A binder for this site on the Xcc1710-like domain-containing protein from Pseudomonadota faced a largely polar surface. Loops and helix ends presented acidic and basic side chains close together, with exposed backbone between them. Burying such groups costs them their water, so a binder has to supply replacement hydrogen bonds and a close fit without bringing like charges together.

Target sequence: MKLSPLLSKDKQVIKAYDSSGFDVNGKHYNASIFVTSNQTEIWNVEGDPQKLKYSDFEEYISNKNLDVLLVGTGIKFVMIPQQLRQSMRNVGIGVECMDTAAGCRTYNILLSEGRSVAAALMIAG

Starting binder, a 114-residue nanobody (VHH): QVQLVESGGGLVQAEGSLRLSCLVSGDYSSTASLGWYRQAPGKQREFVARILGSGDILYADSVRGRFTISKDNSKKTLYLQMGSLQPEDTAVYYCRLSWYSEYWGQGTQVTVSS

This is the structural model for those sequences.
């Protein structure tokens, strides 16, 4: 990698996580979150990943041109609906589903590779 | 600095074919995402096709089965092979690269006559 990484005070890196929530750049969130390189938002969703719909993401993904969306399903991996995956593919977003701990780690890795990644992370506790 | 130059647009009859090219100059990683978007008059720019950094290929439902995205790394060129073209495919087509930042080409006009 020969280009200097963006020296951004806004780059959102997940520093820690546990059953009570997330630390993103020193700020604590005690709820489910939607994280992009520029912004961390409270993600207002019910706790059942099998009921996730495109509308649960729509306001968070709009106008961001994301490449990859990681969905962290809480303490255990839970399969998300195929219809959600199809809807995301139609707008050019690749979806990867995993437990929330893996989601946090994978988000940081993909961010560090220069990928346009978001993570929608259900709280694990 | 990455720069993108599209070519291959033009006027084509319905049911015809056209191949778009996008020459990418500058340094970028194999983790970069490359893709095509389009914008018809009075409409928002919309996703057409993308090759993700993983190598996965995605298409909008409206073009699946008719368009094929590909790239030639030795020529640093992204392609969009468009078949079975319809008047609703008329738009300015943009090449996009995403790696730390996003980069866009100037666009190339595709016009499909009935």
């Amino acid at each position: 990698m020969k280009l200097s990484p963006l020296l951004s005070k806004d780059k959102q890196v997940i520093k820690a996580y546990d059953s009570s929530g997330f630390d993103v750049n020193g700020k604590h969130y005690n709820a489910s979150i939607f994280v992009t390189s520029n912004q961390t938002e409270i993600w207002n969703v019910e706790g059942d990943p099998q009921k996730l719909k495109y509308s649960d993401f729509e306001e968070y993904i709009s106008n961001k041109n994301l490449d990859v969306l990681l969905v962290g399903t809480g303490i255990k991996f839970v399969m998300i609906p195929q219809q959600l995956r199809q809807s995301m593919r139609n707008v050019g977003i690749g979806v990867e589903c995993m437990d929330t701990a893996a989601g946090c780690r994978t988000y940081n890795i993909l961010l560090s590779e220069g990928r346009s990644v978001a993570a929608a992370l259900m709280i694990a506790g | 600095q990455v720069q993108l130059v599209e070519s291959g647009g033009g006027l084509v009859q319905a049911e015809g074919s056209l191949r778009l090219s996008c020459l990418v100059s500058g340094d970028y990683s194999s983790t970069a995402s490359l893709g095509w978007y389009r914008q018809a008059p009075g409409k928002q720019r919309e996703f057409v096709a993308r090759i993700l950094g993983s190598g996965d290929i995605l298409y909008a439902d409206s073009v699946r089965g008719r368009f094929t995205i590909s790239k030639d790394n030795s020529k640093k060129t992204l392609y969009l092979q468009m078949g079975s073209l319809q008047p609703e495919d008329t738009a300015v087509y943009y090449c996009r690269l995403s790696w730390y930042s996003e980069y866009w080409g100037q666009g190339t006009q595709v016009t499909v006559s009935s």

All structures and binding outcomes described here were computational predictions, and none was measured. Residues were numbered sequentially along each chain, without an antibody numbering scheme. In each round, a script swapped residues in the best binder so far, called the parent.

Round 1 introduced S33T/G53A. Binder S33 in CDR1 had only grazed target D67, and G53 in CDR2 had only grazed target R115. The pair was predicted to bind far worse, and the parent was kept. No reliable pose emerged. Each swap added just a methyl group, which may have crowded the interface or altered a loop, but their effects could not be separated.

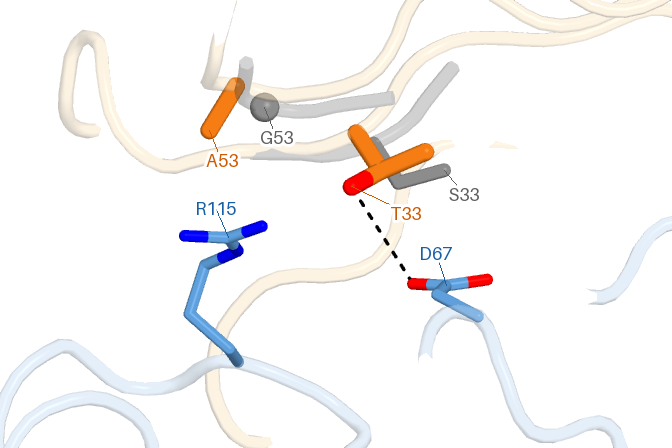
S33T/G53A near target D67 and R115, with old side chains in gray, new ones in orange and target residues in blue. In every panel, a dashed line is a polar contact in that particular model; the text follows the consensus of the predictions, so the two can differ.

Round 2 tested T31G in CDR1, where the threonine had rested against target E113 and hydrogen-bonded to its backbone. The swap was computed to be strongly unfavorable and was discarded. The binder could no longer be placed with confidence, perhaps because glycine removed an anchoring side chain and loosened the loop.

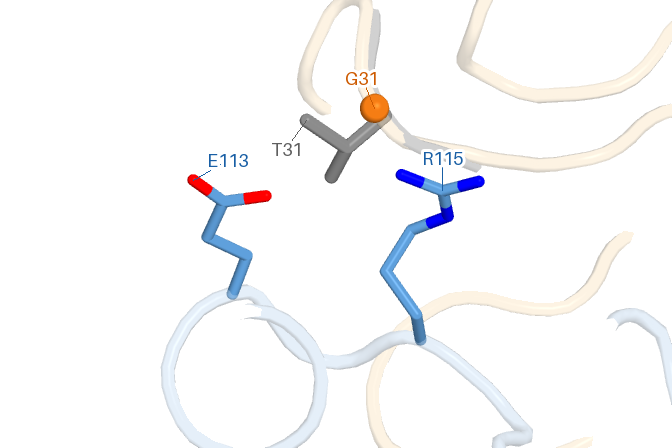
T31G with target E113 and R115.

Round 3 made Y100R in CDR3. The tyrosine had lain against target E113 and G114, hydrogen-bonding to the S112 backbone and, through its own main chain, to that of G114. The change decreased predicted affinity and was dropped. Only the main-chain bond survived. Arginine formed no salt bridge with E113, suggesting that this stretch suited a flat ring better than a flexible cation.

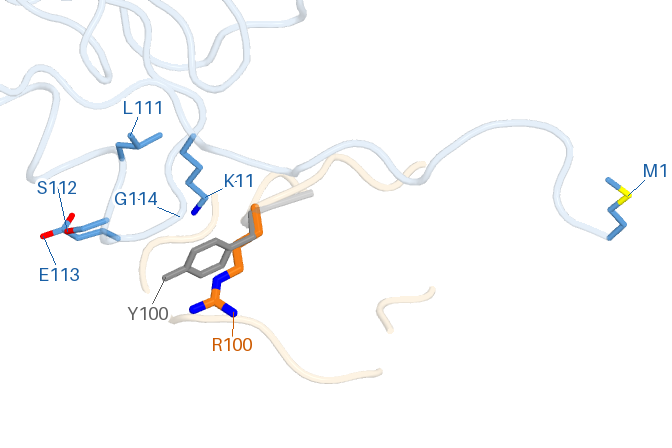
Y100R with target S112, E113 and G114.

Round 4 combined T31H/S54G. Binder T31 had held target E113 as before, while S54 in CDR2 had brushed target R115. The modelled effect was an improvement, and this design became the parent. H31 hydrogen-bonded to E113 and lay against both E113 and R115, whereas G54 made no lasting contact. A polar ring could suit this pair of opposite charges, but glycine might also have relaxed CDR2, so neither swap could be credited alone.

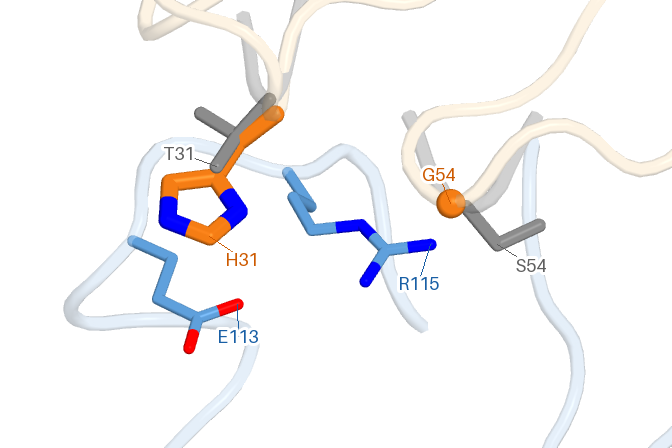
T31H/S54G with target E113 and R115.

Round 5 tried S98Y in CDR3, replacing a serine that had hydrogen-bonded to target D67. Binding was expected to be stronger, and the swap was carried forward. Y98 settled against target R115 and S116. Binder S33 now hydrogen-bonded to D67, and framework Y37 gained packing and a hydrogen bond with target N65. The benefit may have come from this wider adjustment as much as from the ring itself.

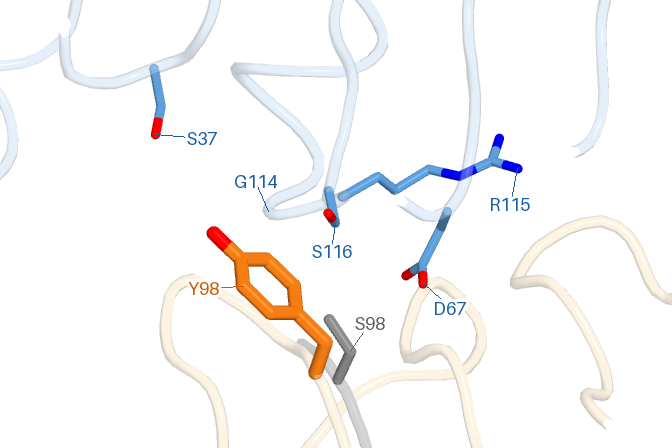
S98Y with target D67, R115 and S116.

Round 6 examined R50K in CDR2. The arginine had pressed against target D67, formed a salt bridge with it and hydrogen-bonded to the backbones of target L66 and G92. The swap improved predicted binding and joined the parent. Lysine preserved the salt bridge and backbone bonds while packing against G92 instead, although binder Y37 lost its hydrogen bond to target N65. The compact ammonium group may have fitted among these oxygens more easily than a broad guanidinium.

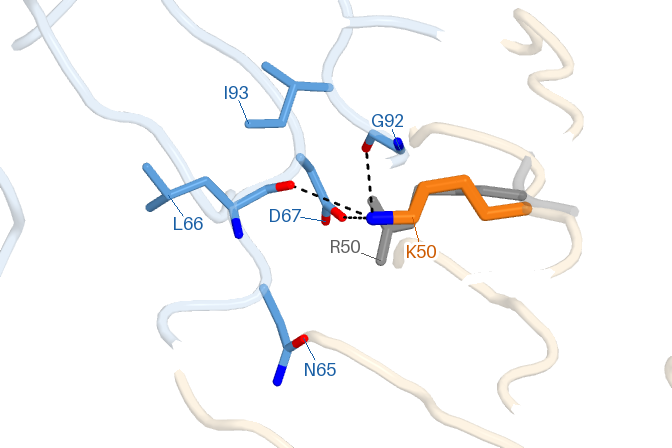
R50K with target L66, D67 and G92.

Round 7 paired S33R/W99M. Binder S33 had hydrogen-bonded to target D67, and W99 in CDR3 had covered target G114. With both swaps in place, the binder was predicted to bind far worse, and the parent stood. The model gave no dependable pose. Arginine may have been too bulky beside D67 despite its complementary charge, or methionine a poor substitute for the broad indole.

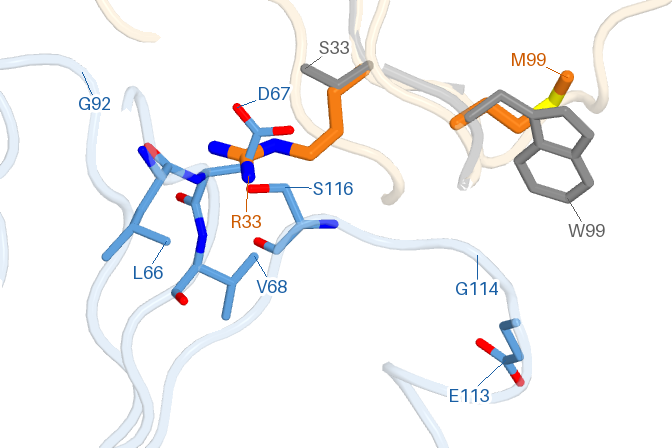
S33R/W99M laid onto the parent's pose, with target D67 and G114.

Round 8 introduced L52A/Y98F. Binder L52 in CDR2 had leaned on target D67, and Y98 on target R115 and S116. The pair was computed to be unfavorable and was not retained. F98 kept the tyrosine's packing, but A52 had no persistent contact. Binder W99 also left target G114, while R96 gained packing with target N65. The shortened leucine seemed the likelier cause, although the missing hydroxyl could not be excluded.

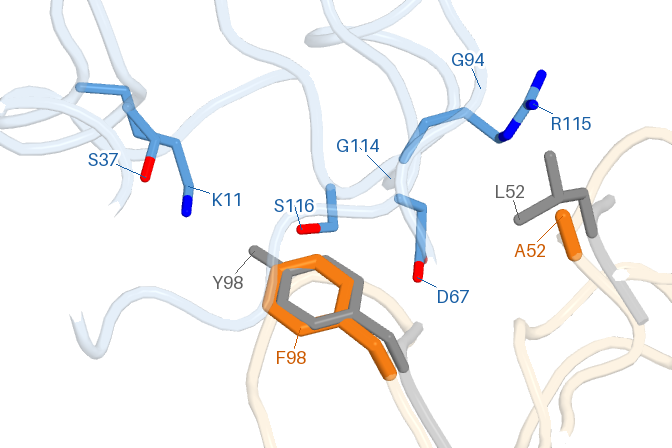
L52A/Y98F with target D67, R115 and S116.

Round 9 tested Y98N, removing the ring that had rested on target R115 and S116. Predicted affinity was essentially unaltered, and the parent kept tyrosine. N98 made only glancing contact with target D67 and S116, and binder Y37 came away from target N65. The contacts did not explain this tolerance, which implied that the ring was not indispensable.

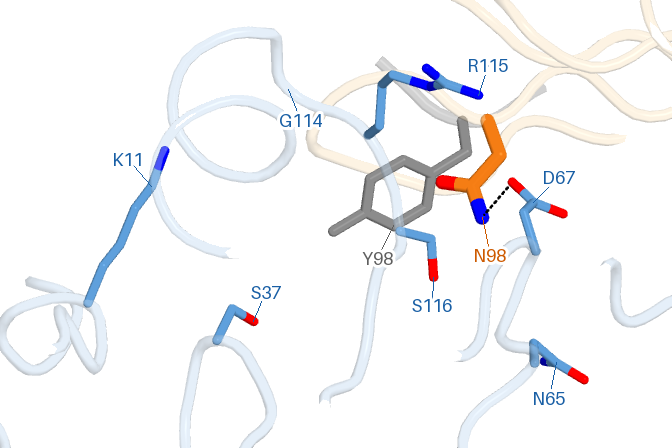
Y98N with target D67, R115 and S116.

Round 10 made L58P in CDR2, where leucine had spanned target R89, G92 and I93. The modelled effect was about neutral, so leucine stayed. Proline still met R89 and G92 but not I93. Meanwhile, binder D56 formed a salt bridge with R89 and the backbone of binder I57 hydrogen-bonded to it, which may have offset the lost packing.

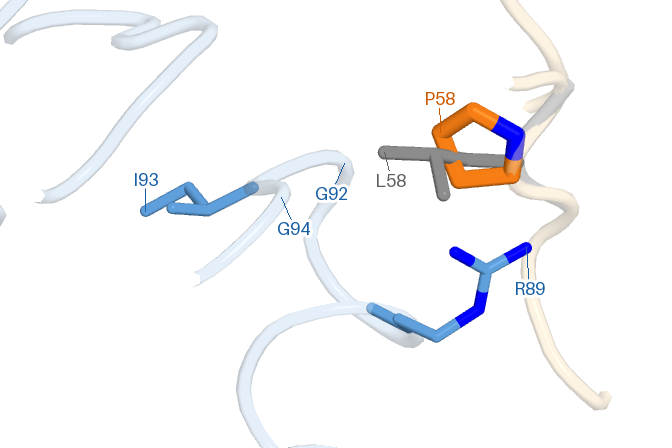
L58P with target R89, G92 and I93.

Round 11 tried Y98W at the tyrosine lying against target R115 and S116. Binding was expected to be neither stronger nor weaker, and the parent was unchanged. Tryptophan retained that packing and added a hydrogen bond to the target G114 backbone. There appeared to be room for a larger ring, but the new bond may merely have replaced one to water.

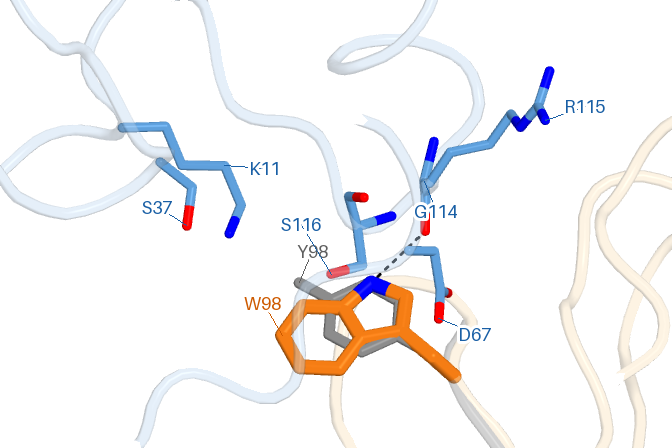
Y98W with target G114, R115 and S116.

Round 12 examined Y98L, again replacing the ring on target R115 and S116. The swap severely impaired predicted binding and was rejected. Leucine contacted target N65 and S116 but not R115. Elsewhere, binder Y37 lost target N65, framework F47 lost target N90, and K50 lost its bond to the target L66 backbone. Since asparagine had been tolerated, size was an unlikely explanation. A branched, wholly nonpolar side chain may have sat badly in these polar surroundings and shifted the binder.

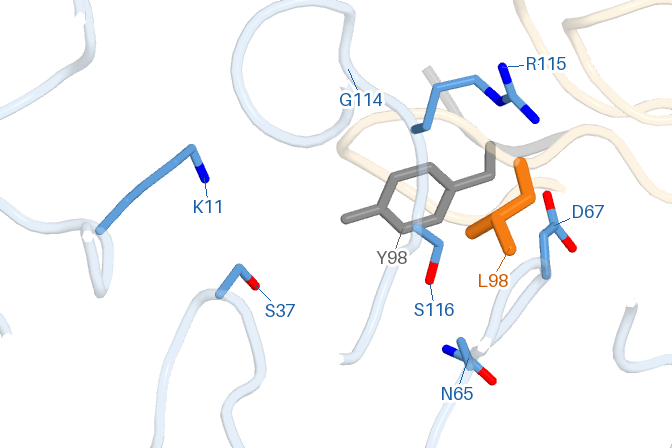
Y98L with target N65, R115 and S116.

Round 13 introduced G53S, where the glycine had barely reached target R115. The variant was predicted to bind about as well as the parent and was not adopted. Serine packed against R115, but binder W99 lost target G114 and binder E102 lost a hydrogen bond to target N65, possibly an even trade. Tolerance of a small side chain here cast suspicion on S33T in round 1, although both the substitution and the parent differed.

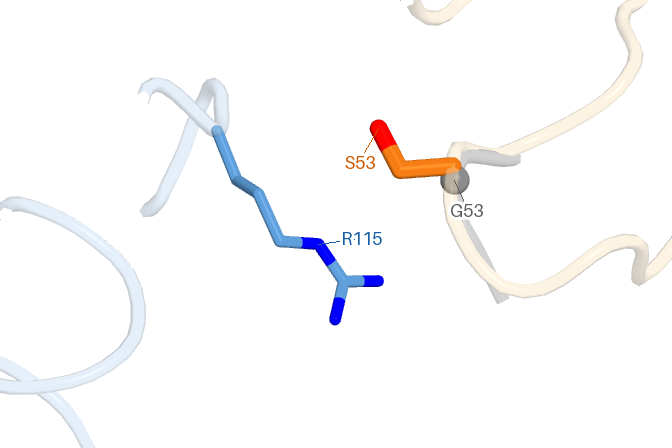
G53S with target R115.

Round 14 tested L52W, replacing the leucine that had rested on target D67. It was computed to be unfavorable, and leucine was retained. Tryptophan only skimmed target D67, V68 and R115. Binder F47 lost target N90 and W99 lost target G114, while R96 gained packing with target N65. The indole was probably too large to seat as leucine did. Together with round 8, this suggested a preference for intermediate size.

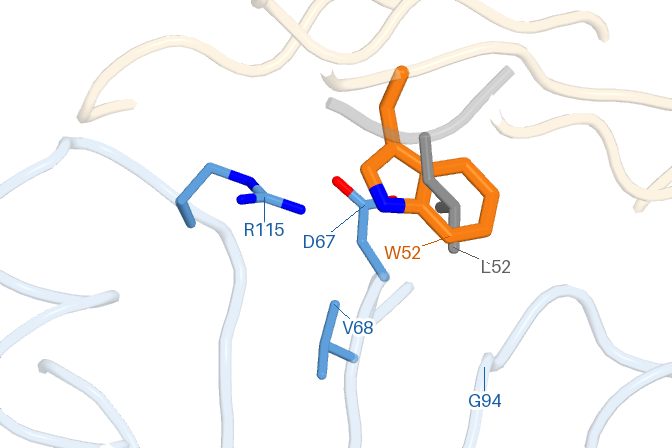
L52W with target D67, V68 and R115.

Round 15 combined R96D/Y98E in CDR3. Binder R96 had formed a salt bridge with target D67 and hydrogen-bonded to the target N65 backbone, while Y98 had covered target R115 and S116. The change sharply decreased predicted affinity and was discarded. No credible pose remained. The new carboxylates could have repelled D67 and each other, although neither swap was tested alone.

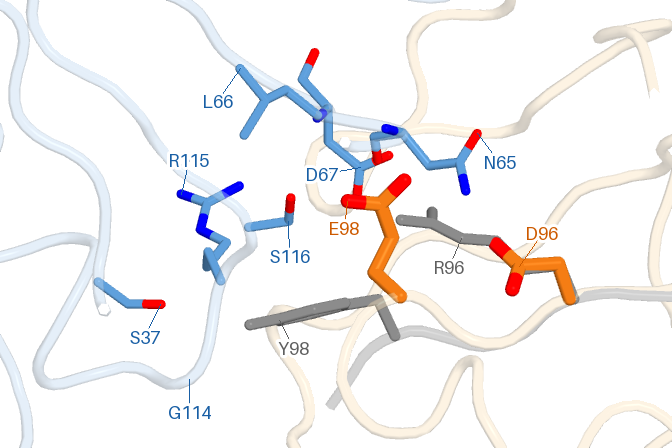
R96D/Y98E laid onto the parent's pose, with target N65, D67, R115 and S116.

Round 16 made R96N, replacing the arginine that had engaged target D67 and the N65 backbone. The modelled effect was roughly neutral, and arginine was kept. N96 hydrogen-bonded to N65 but gave up the salt bridge. The backbone of binder G53 gained a bond to target R115, and binder E102 packed against N65 as Y37 withdrew. Positive charge at position 96 thus appeared dispensable, perhaps because K50 still paired with D67.

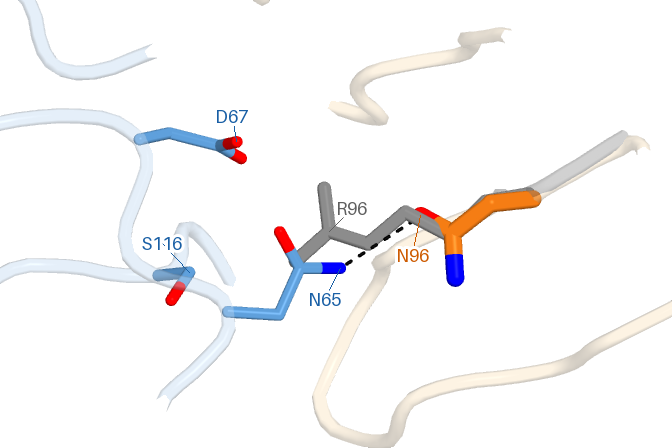
R96N with target N65, D67 and S116.

The best design was the parent established in round 6, carrying T31H/R50K/S54G/S98Y. It had a confidently modelled interface and was predicted to bind far better than the starting nanobody, although H31 no longer figured among its steady contacts.

Final binder: QVQLVESGGGLVQAEGSLRLSCLVSGDYSSHASLGWYRQAPGKQREFVAKILGGGDILYADSVRGRFTISKDNSKKTLYLQMGSLQPEDTAVYYCRLYWYSEYWGQGTQVTVSS

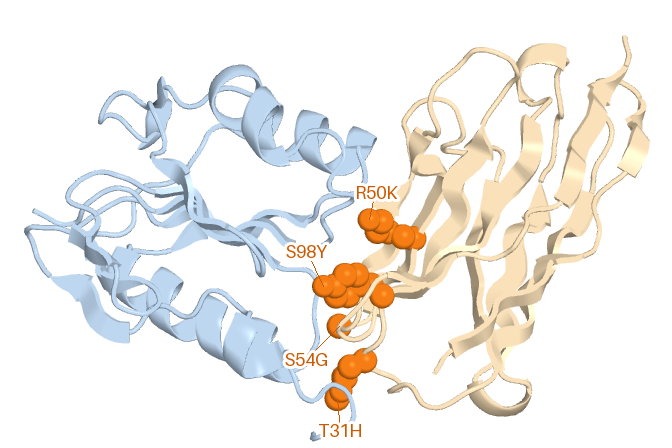
The whole final complex, with the target in pale blue, the binder in pale orange and side chains differing from the start as orange spheres.

Overall, the predictions favored a binder that surrounded target D67 with well-fitted partners. Lysine at position 50 supplied the charge and bonded to the target L66 and G92 backbones, supported by a small hydrogen-bonding serine at 33 and a medium-sized leucine at 52. Position 96 accepted arginine or asparagine, each reaching target N65. Along target S112 to S116, the predictions favored tyrosine at 100 and tyrosine, tryptophan or asparagine at 98, with W99 covering G114. Histidine at 31 was favored in combination with glycine at 54. Binder F47, L58 and D61 held the target R89 to I93 segment, with proline tolerated at 58.

The predictions disfavored glycine at 31, tryptophan at 52, leucine at 98 and arginine at 100. Larger residues at 33, alanine at 52 and acids at 96 and 98 also fared poorly, though only in paired swaps. Added contacts alone did not ensure better predicted binding, and the favored side chains were those that fitted while leaving most of the surrounding interface in place.